The surface this nanobody covers is made of two helical stretches and the edge of a neighbouring sheet. It offers exposed hydrophobic side chains, a scattering of acidic and basic ones, and a length of open strand backbone. It belongs to a type II toxin-antitoxin system toxin of the RelE/ParE family, from Verrucomicrobiota. All the structures and binding effects described here come from computation, and none has been measured.

Target sequence: MSRTLLYHSAIQREIRGILNYYEDISEQLADDFWDELTSAFDYARRFPFLHHFDPSGRRRCNLKRFPYHFLFLVTDLEIKVTVVRHNSRNPDYGALRR

Starting nanobody: QVKLEESGGGLVQAGGSLRLSCAASGSTFRIVLYGWFRQAPGKEREFVADINSGNGITYYADSVKGRFTIYRDNYKNTVYLQMNSLKPEDTAVYYCNAFVRGGYRDYWGQGTQVTVSS

Structure prediction before any mutation:
Amino acid sequence: MSRTLLYHSAIQREIRGILNYYEDISEQLADDFWDELTSAFDYARRFPFLHHFDPSGRRRCNLKRFPYHFLFLVTDLEIKVTVVRHNSRNPDYGALRR
Amino acid sequence: QVKLEESGGGLVQAGGSLRLSCAASGSTFRIVLYGWFRQAPGKEREFVADINSGNGITYYADSVKGRFTIYRDNYKNTVYLQMNSLKPEDTAVYYCNAFVRGGYRDYWGQGTQVTVSS
Repeated sequence: MSRTLLYHSAIQREIRGILNYYEDISEQLADDFWDELTSAFDYARRFPFLHHFDPSGRRRCNLKRFPYHFLFLVTDLEIKVTVVRHNSRNPDYGALRR
Repeated sequence: QVKLEESGGGLVQAGGSLRLSCAASGSTFRIVLYGWFRQAPGKEREFVADINSGNGITYYADSVKGRFTIYRDNYKNTVYLQMNSLKPEDTAVYYCNAFVRGGYRDYWGQGTQVTVSS
């Protein structure tokens, strides 16, 4: 019933980079980012169609506390996160990943 | 502060199966992701799979989806990679990985060789 969550191979590097950035500011901020991101991934997995579309045509989830979003693809069996990026990042960055 | 020991690598024919194991010790309460990466000769280390230590959600690279399964025994601090339908392109050294909060750094095992013959 629930969809399998997948990543594009670049997601690991993107998440780790953001966590290192916030860890340099404070450990609590990095922990808060991780907790919100992973909750948002699970929410997108459970309720993918409640998420609006990015101009690239991918579904989009904006984090609430942090200026980041992720894009994802949905099939009947799977949700795949294809990019995690800053809201100000070039909107073409990672937008066509499959 | 975290130590990882892999086992289960070896030689197997294409279409065969192997199960890799990774035992974690040390400050394991800080691990947020257990993972597997692999590195073929002349290539960069690439992500294979990980599992979130808190909620158990798994993530896979496209190249292994449907063939590999990551799972863990939370009681024993051990993570496994079940590899089915192996192909020659799966040949690599497989590394266990722990991603650890409180610095958000990676710890790596020594690697275990997997060789898939046609």

Residues are numbered sequentially along each chain, with no antibody numbering scheme. In the starting model, Val32 and Leu33 of the binder's CDR1 rest on the target's Trp34. CDR2 and the nearby framework cover the strand carrying target residues Leu5 to Tyr7, while CDR3 lies across the helices, between the target's Arg16 and Asp35. Each trial makes one or more replacements in the baseline, meaning the best design so far, and is compared with it.

The first trial changes the binder's Asp50 to Glu, and predicted affinity is lower. Asp50, in CDR2, hydrogen bonds to the target's Gln12. Glutamate keeps the charge but carries it one carbon farther out, which may be too far for that bond. The variant has no reliably modelled binding position, so its contacts cannot confirm this.

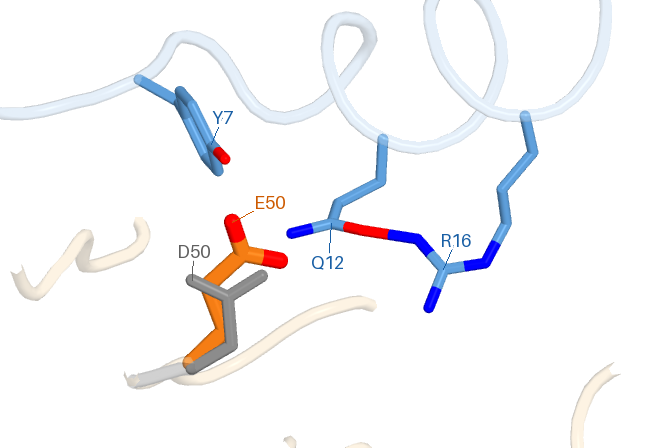
Asp50 to Glu near target Tyr7, Gln12 and Arg16, with the variant laid onto the baseline's pose, the old side chain in gray, the new one in orange and target residues in blue. The close-ups each come from a single predicted structure, whose polar contacts are dashed; the description keeps to bonds found in a majority of the models.

Changing Gly103 to Ala in CDR3 scores below the baseline. This glycine hydrogen bonds through its backbone to the target's Glu23, and with alanine the complex is no longer predicted with confidence. Glycine can take backbone angles that other residues find costly, so even a methyl group may disturb the turn that presents the bond.

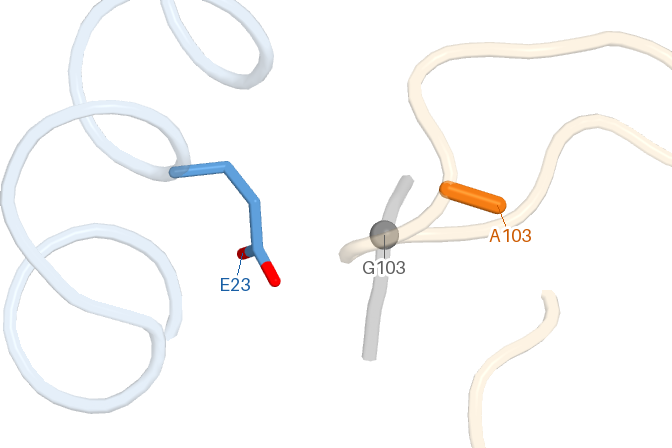
Gly103 to Ala, beside the target's Glu23.

Trial 3 pairs Phe99 to Pro with Asp106 to Ser, and predicted affinity falls. Both CDR3 residues touch the target's Arg16: Phe99 lies against it and Leu19, while Asp106 forms a salt bridge with it. Proline constrains the backbone and serine has no charge to offer. Either could explain why the model cannot settle on a pose.

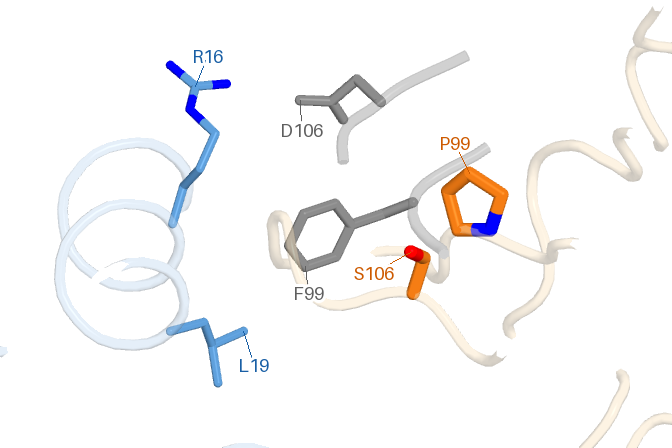
Phe99 to Pro and Asp106 to Ser, with target Arg16 and Leu19.

With Asn52 to Asp in CDR2, the design scores below the baseline. Asn52 only grazes the target's Trp34 and Thr38, and the variant's placement is uncertain. The two side chains have nearly the same shape, so the likely trouble is a negative charge beside a largely nonpolar patch, with nothing there to pair with it.

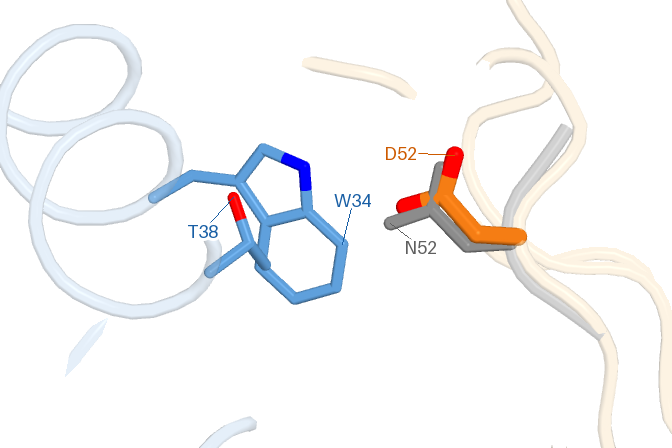
Asn52 to Asp near target Trp34 and Thr38, with the variant superposed on the baseline's pose.

Replacing Arg101 with Lys gives a lower predicted affinity. From CDR3, the arginine lies against the target's Asp31 and forms salt bridges with Asp31 and Asp35. The lysine variant yields no dependable pose. Positive charge alone appears insufficient, perhaps because arginine's broad, flat tip can donate hydrogen bonds in a geometry that lysine cannot copy.

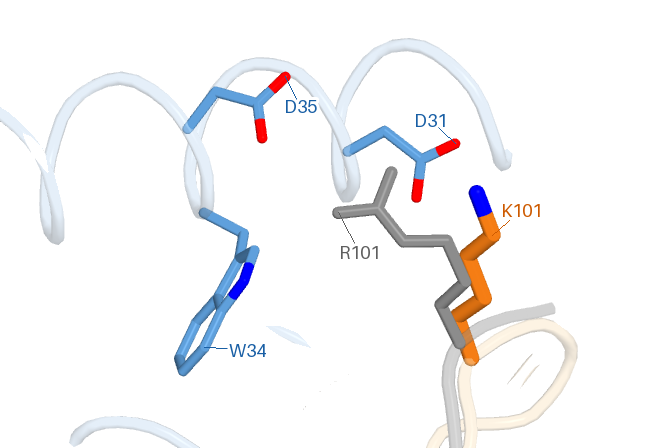
Arg101 to Lys, with the target's Asp31, Trp34 and Asp35.

Gly102 to Asn, next along CDR3, scores about level with the baseline. The glycine just brushes the target's Glu23 and Glu27. Asparagine comes to rest against Glu27, while elsewhere the binder's Asp106 loses its packing against target Arg16. There seems to be room for a side chain here, but no net benefit, and the starting design remains the baseline.

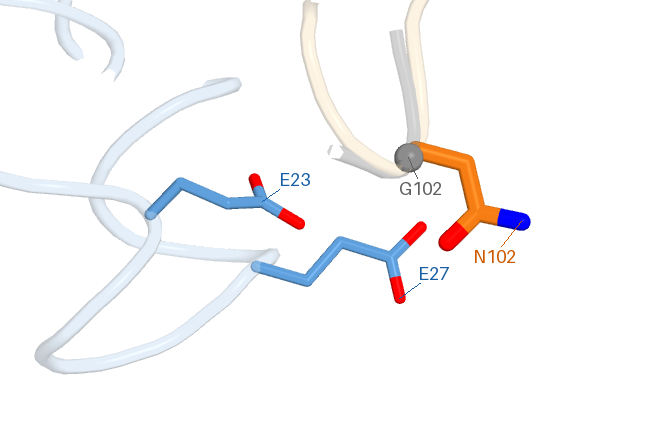
Gly102 to Asn, near target Glu23 and Glu27.

Trial 7 combines Asp50 to His with Tyr104 to Asp, and predicted affinity is lower. In the baseline, Asp50 bonds to the target's Gln12, while Tyr104 of CDR3 lies on target Leu19 and Ala30 and hydrogen bonds to Asp31. The variant cannot be placed confidently. Histidine is bulkier than aspartate, and Asp104 would trade a ring for a negative charge near acidic target residues, but the two effects cannot be separated.

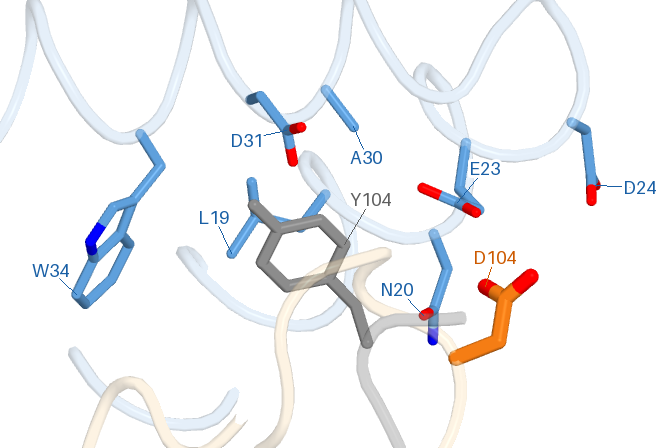
Tyr104 to Asp, laid onto the baseline's pose, among target residues including Leu19, Glu23, Ala30, Asp31 and Trp34.

Tyr59 to Phe, in CDR2, scores far above the baseline. The tyrosine sits on the target's Leu5 and Tyr7, and phenylalanine keeps both while also reaching Leu6 and Phe41. Its framework neighbour Tyr60 gains contact with target Thr4 and a backbone-to-backbone hydrogen bond with Tyr7. Only a hydroxyl has been removed, which suggests that this hydrophobic recess accommodates a bare ring better than a polar tip. The Phe59 design becomes the baseline.

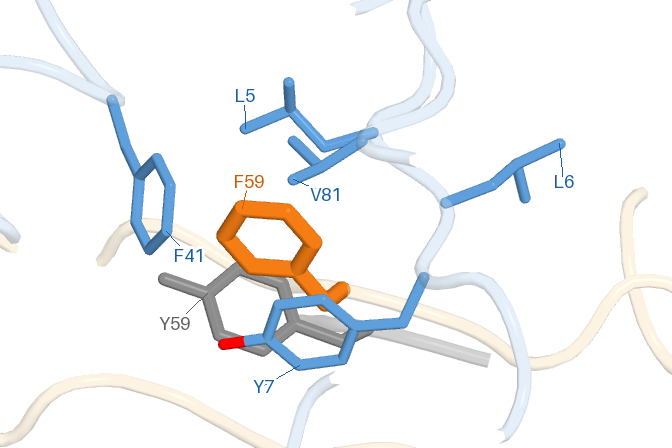
Tyr59 to Phe, with target Leu5, Leu6, Tyr7, Phe41 and Val81.

When Tyr104 is changed to Leu, predicted affinity drops sharply. In the current baseline, the tyrosine spreads over the target's Leu19, Ala30, Asp31 and Trp34, with its hydroxyl bonded to Asp31. Leucine is hydrophobic too, but it is shorter and has no side-chain donor. The model loses confidence in the complex, plausibly because this site needs both breadth and a hydrogen bond.

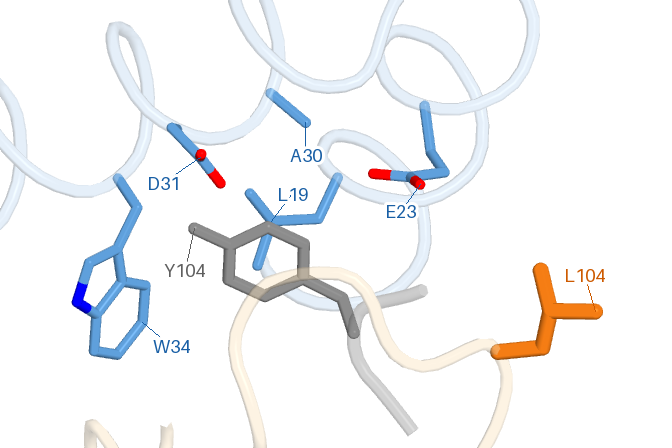
Tyr104 to Leu, superposed on the baseline's pose, with target Leu19, Glu23, Ala30, Asp31 and Trp34.

Asp106 to Ala scores far below the baseline. Alanine cannot form the salt bridge to the target's Arg16, and no trustworthy pose emerges. This time position 106 changes alone, so the result points to the aspartate itself, probably as the counter-charge for that arginine.

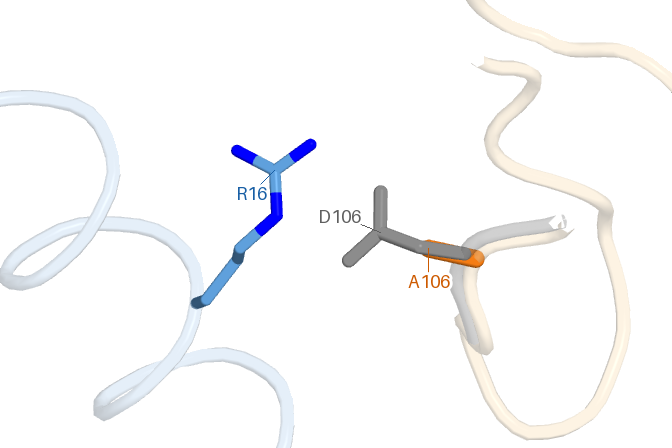
Asp106 to Ala beside target Arg16, with the variant laid onto the baseline's pose.

For Asn52 to Thr, predicted affinity is much lower. Asparagine's faint touch on the target's Trp34 and Thr38 gives way to no lasting contact at all. The binder's Asn97 gains a hydrogen bond to target Arg16, but Tyr60 loses its backbone bond to Tyr7. That loss hints at a shift along the strand, although such a slight local contact does not explain so large a fall.

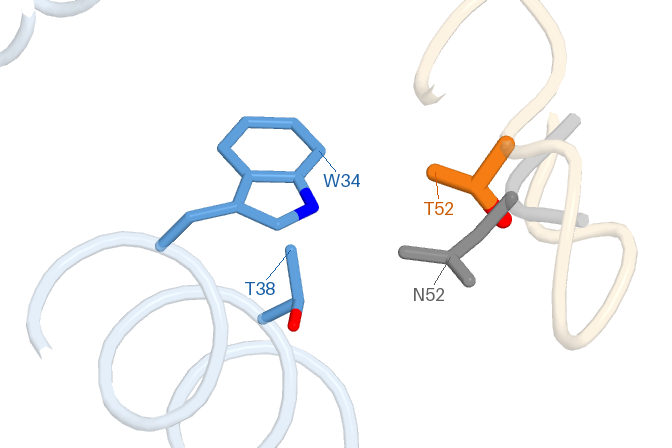
Asn52 to Thr, near the target's Trp34 and Thr38.

Trial 12 makes two CDR2 replacements, Asn52 to Ile and Ile57 to Leu, and scores above the baseline. Ile52 sits properly against the target's Trp34 and Thr38. Where Ile57 touched only Asp42 in the baseline, Leu57 also reaches Leu5, Phe41 and Arg45. The binder's Asp50 now meets target Tyr7 and Asn55 bonds to the backbone of Thr38, though Tyr60 lets go of Thr4. Fuller nonpolar packing is a reasonable explanation, but neither replacement can be credited alone. Both are carried forward.

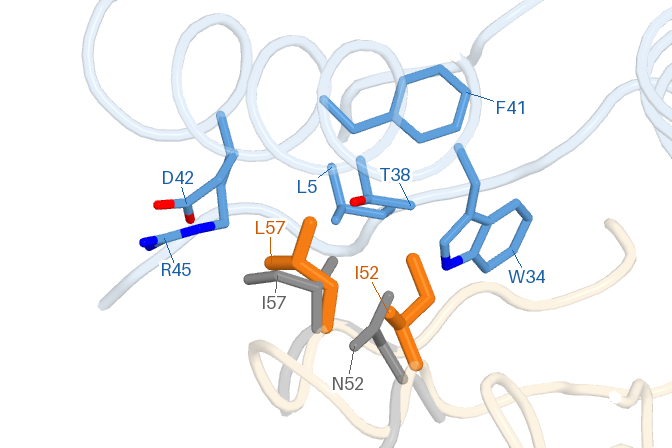
Ile57 to Leu and Asn52 to Ile, with target Leu5, Trp34, Thr38, Phe41, Asp42 and Arg45.

Val100 to Ala leaves predicted affinity essentially unchanged. Neither side chain at this CDR3 position keeps a consistent contact with the target, which fits the indifference. The binder's Asp50 loses its packing on target Tyr7 at no evident cost, and the baseline keeps valine.

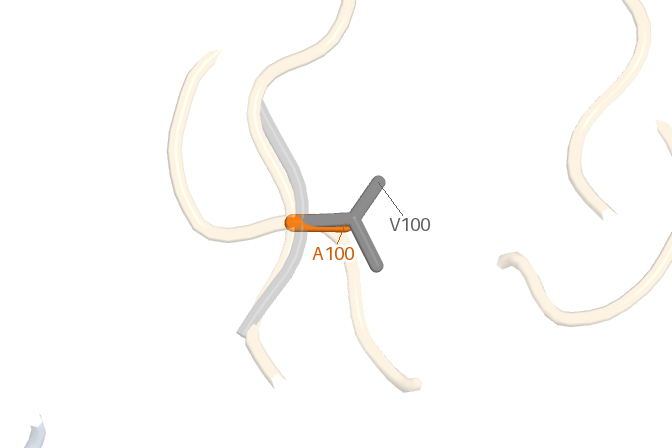
Val100 to Ala, with no target residue near enough to be drawn.

With Phe99 to Leu, predicted affinity is higher. Phenylalanine touches the target's Arg16, Leu19 and Trp34, whereas leucine keeps Arg16 and Trp34 and gives up Leu19. The contacts alone do not account for the gain. A smaller hydrophobic side chain may simply fit more comfortably, without the backbone restriction that proline imposes. Leu99 joins the baseline.

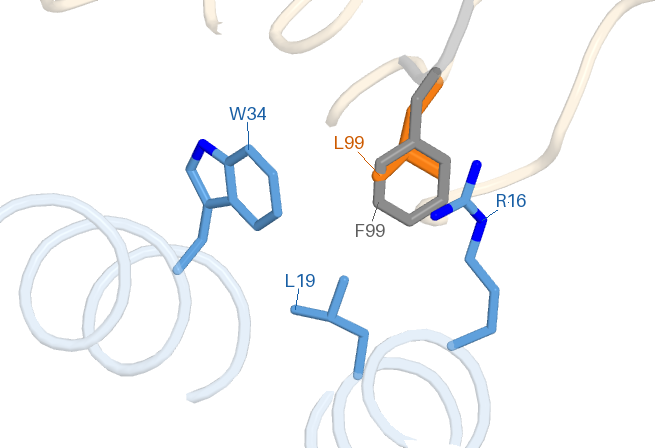
Phe99 to Leu, among target Arg16, Leu19 and Trp34.

Asp50 to Asn together with Ile52 to Arg scores far below the baseline. The original residues supply the hydrogen bond to the target's Gln12 and the packing on Trp34 and Thr38, and the variant has no well-defined pose. Asparagine removes a charge that may strengthen the bond, while arginine brings a long, charged side chain to a mostly nonpolar spot. Either or both could be responsible.

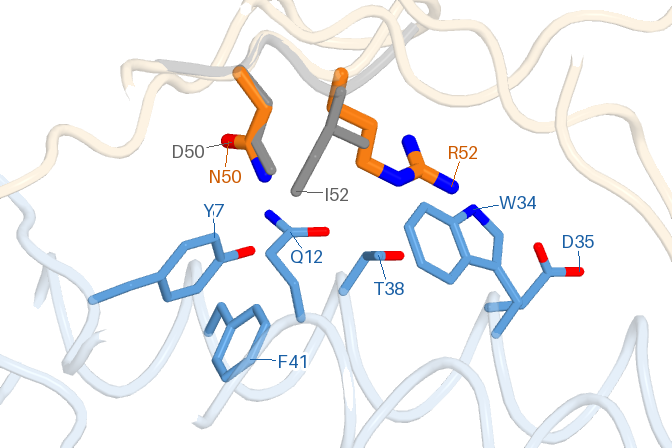
Ile52 to Arg and Asp50 to Asn, laid onto the baseline's pose, with target Tyr7, Gln12, Trp34, Asp35, Thr38 and Phe41.

Changing Phe59 to Tyr restores the starting residue, and predicted affinity is much lower. The ring still touches the target's Leu5, Tyr7 and Phe41 but loses Leu6. Phenylalanine is now preferred in two different backgrounds, which strengthens the inference that a hydroxyl is costly in this recess.

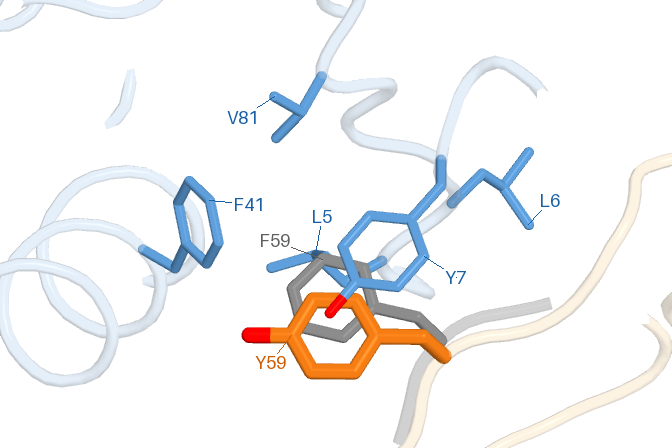
Phe59 to Tyr, with the target's Leu5, Leu6, Tyr7, Phe41 and Val81.

Trial 17 joins Asn55 to Lys with Tyr104 to Trp, and scores below the baseline. In CDR2, Lys55 rests on the target's Thr38 and Ser39 but lacks asparagine's hydrogen bond to the Thr38 backbone. Trp104 keeps the tyrosine's contacts and adds packing on target Glu23 and a hydrogen bond to Glu27, while the binder's Asp62 gains packing on Lys80. More contact evidently need not mean a better design. The cost could lie in the lost backbone bond or in the larger ring.

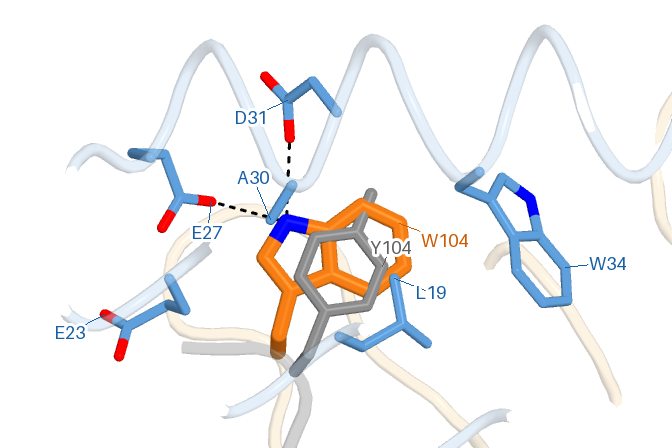
Tyr104 to Trp, with target Leu19, Glu23, Glu27, Ala30, Asp31 and Trp34.

Tyr104 to Lys brings a far lower predicted affinity. Lysine might seem a match for the acidic residues nearby, yet it holds no stable contact with the target. The packing on Leu19, Ala30, Asp31 and Trp34 is gone, along with the bond to Asp31. A flexible, charged chain apparently cannot stand in for a ring here.

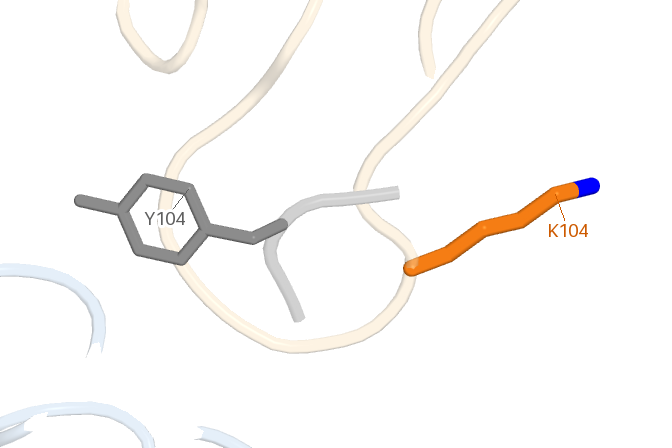
Tyr104 to Lys, with the baseline binder laid onto the variant's pose and no target residue close enough to be drawn.

The best design overall is the one from trial 14, carrying Asn52 to Ile, Ile57 to Leu, Tyr59 to Phe and Phe99 to Leu. It scores far above the starting nanobody, and its interface is modelled with confidence.

Final nanobody: QVKLEESGGGLVQAGGSLRLSCAASGSTFRIVLYGWFRQAPGKEREFVADIISGNGLTFYADSVKGRFTIYRDNYKNTVYLQMNSLKPEDTAVYYCNALVRGGYRDYWGQGTQVTVSS

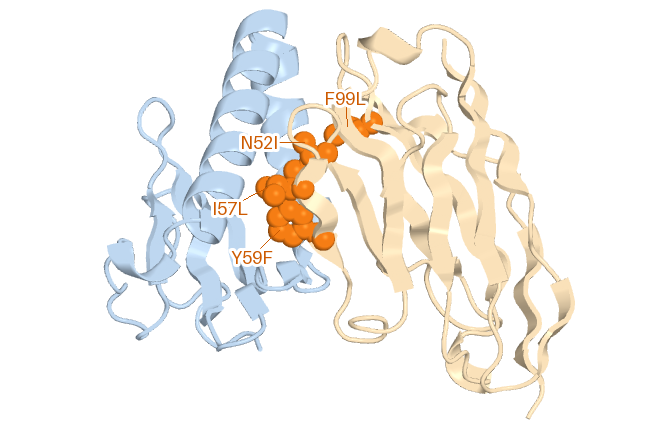
The whole final complex, with the target in pale blue, the binder in pale orange and the side chains that differ from the start as orange spheres.

The predictions favor a binder that covers this target's hydrophobic patches with well-fitted nonpolar side chains. The clearest case is phenylalanine at binder position 59, against target Leu5, Leu6, Tyr7 and Phe41, with Tyr60 beside it pairing its backbone with the target strand. Ile52 and Leu57, supported as a pair, extend the cover over Trp34, Thr38 and Phe41, and leucine suits position 99 between target Arg16 and Trp34. Tyrosine remains the best residue tried at binder position 104, where it combines a broad ring with a hydrogen bond to target Asp31.

Around that packing, the predictions favor keeping the binder's Asp50 for target Gln12, Arg101 for Asp31, Asp106 for Arg16, and Gly103 for the backbone bond to Glu23. Positions 100 and 102 tolerate the replacements tried but gain nothing. The things to avoid are a hydroxyl on the ring at 59, a charge or threonine at 52, a non-aromatic residue at 104 and an uncharged one at 106. Even glutamate at 50 and lysine at 101, which preserve the charge, lower predicted affinity, so these polar sites appear to want a particular shape as well.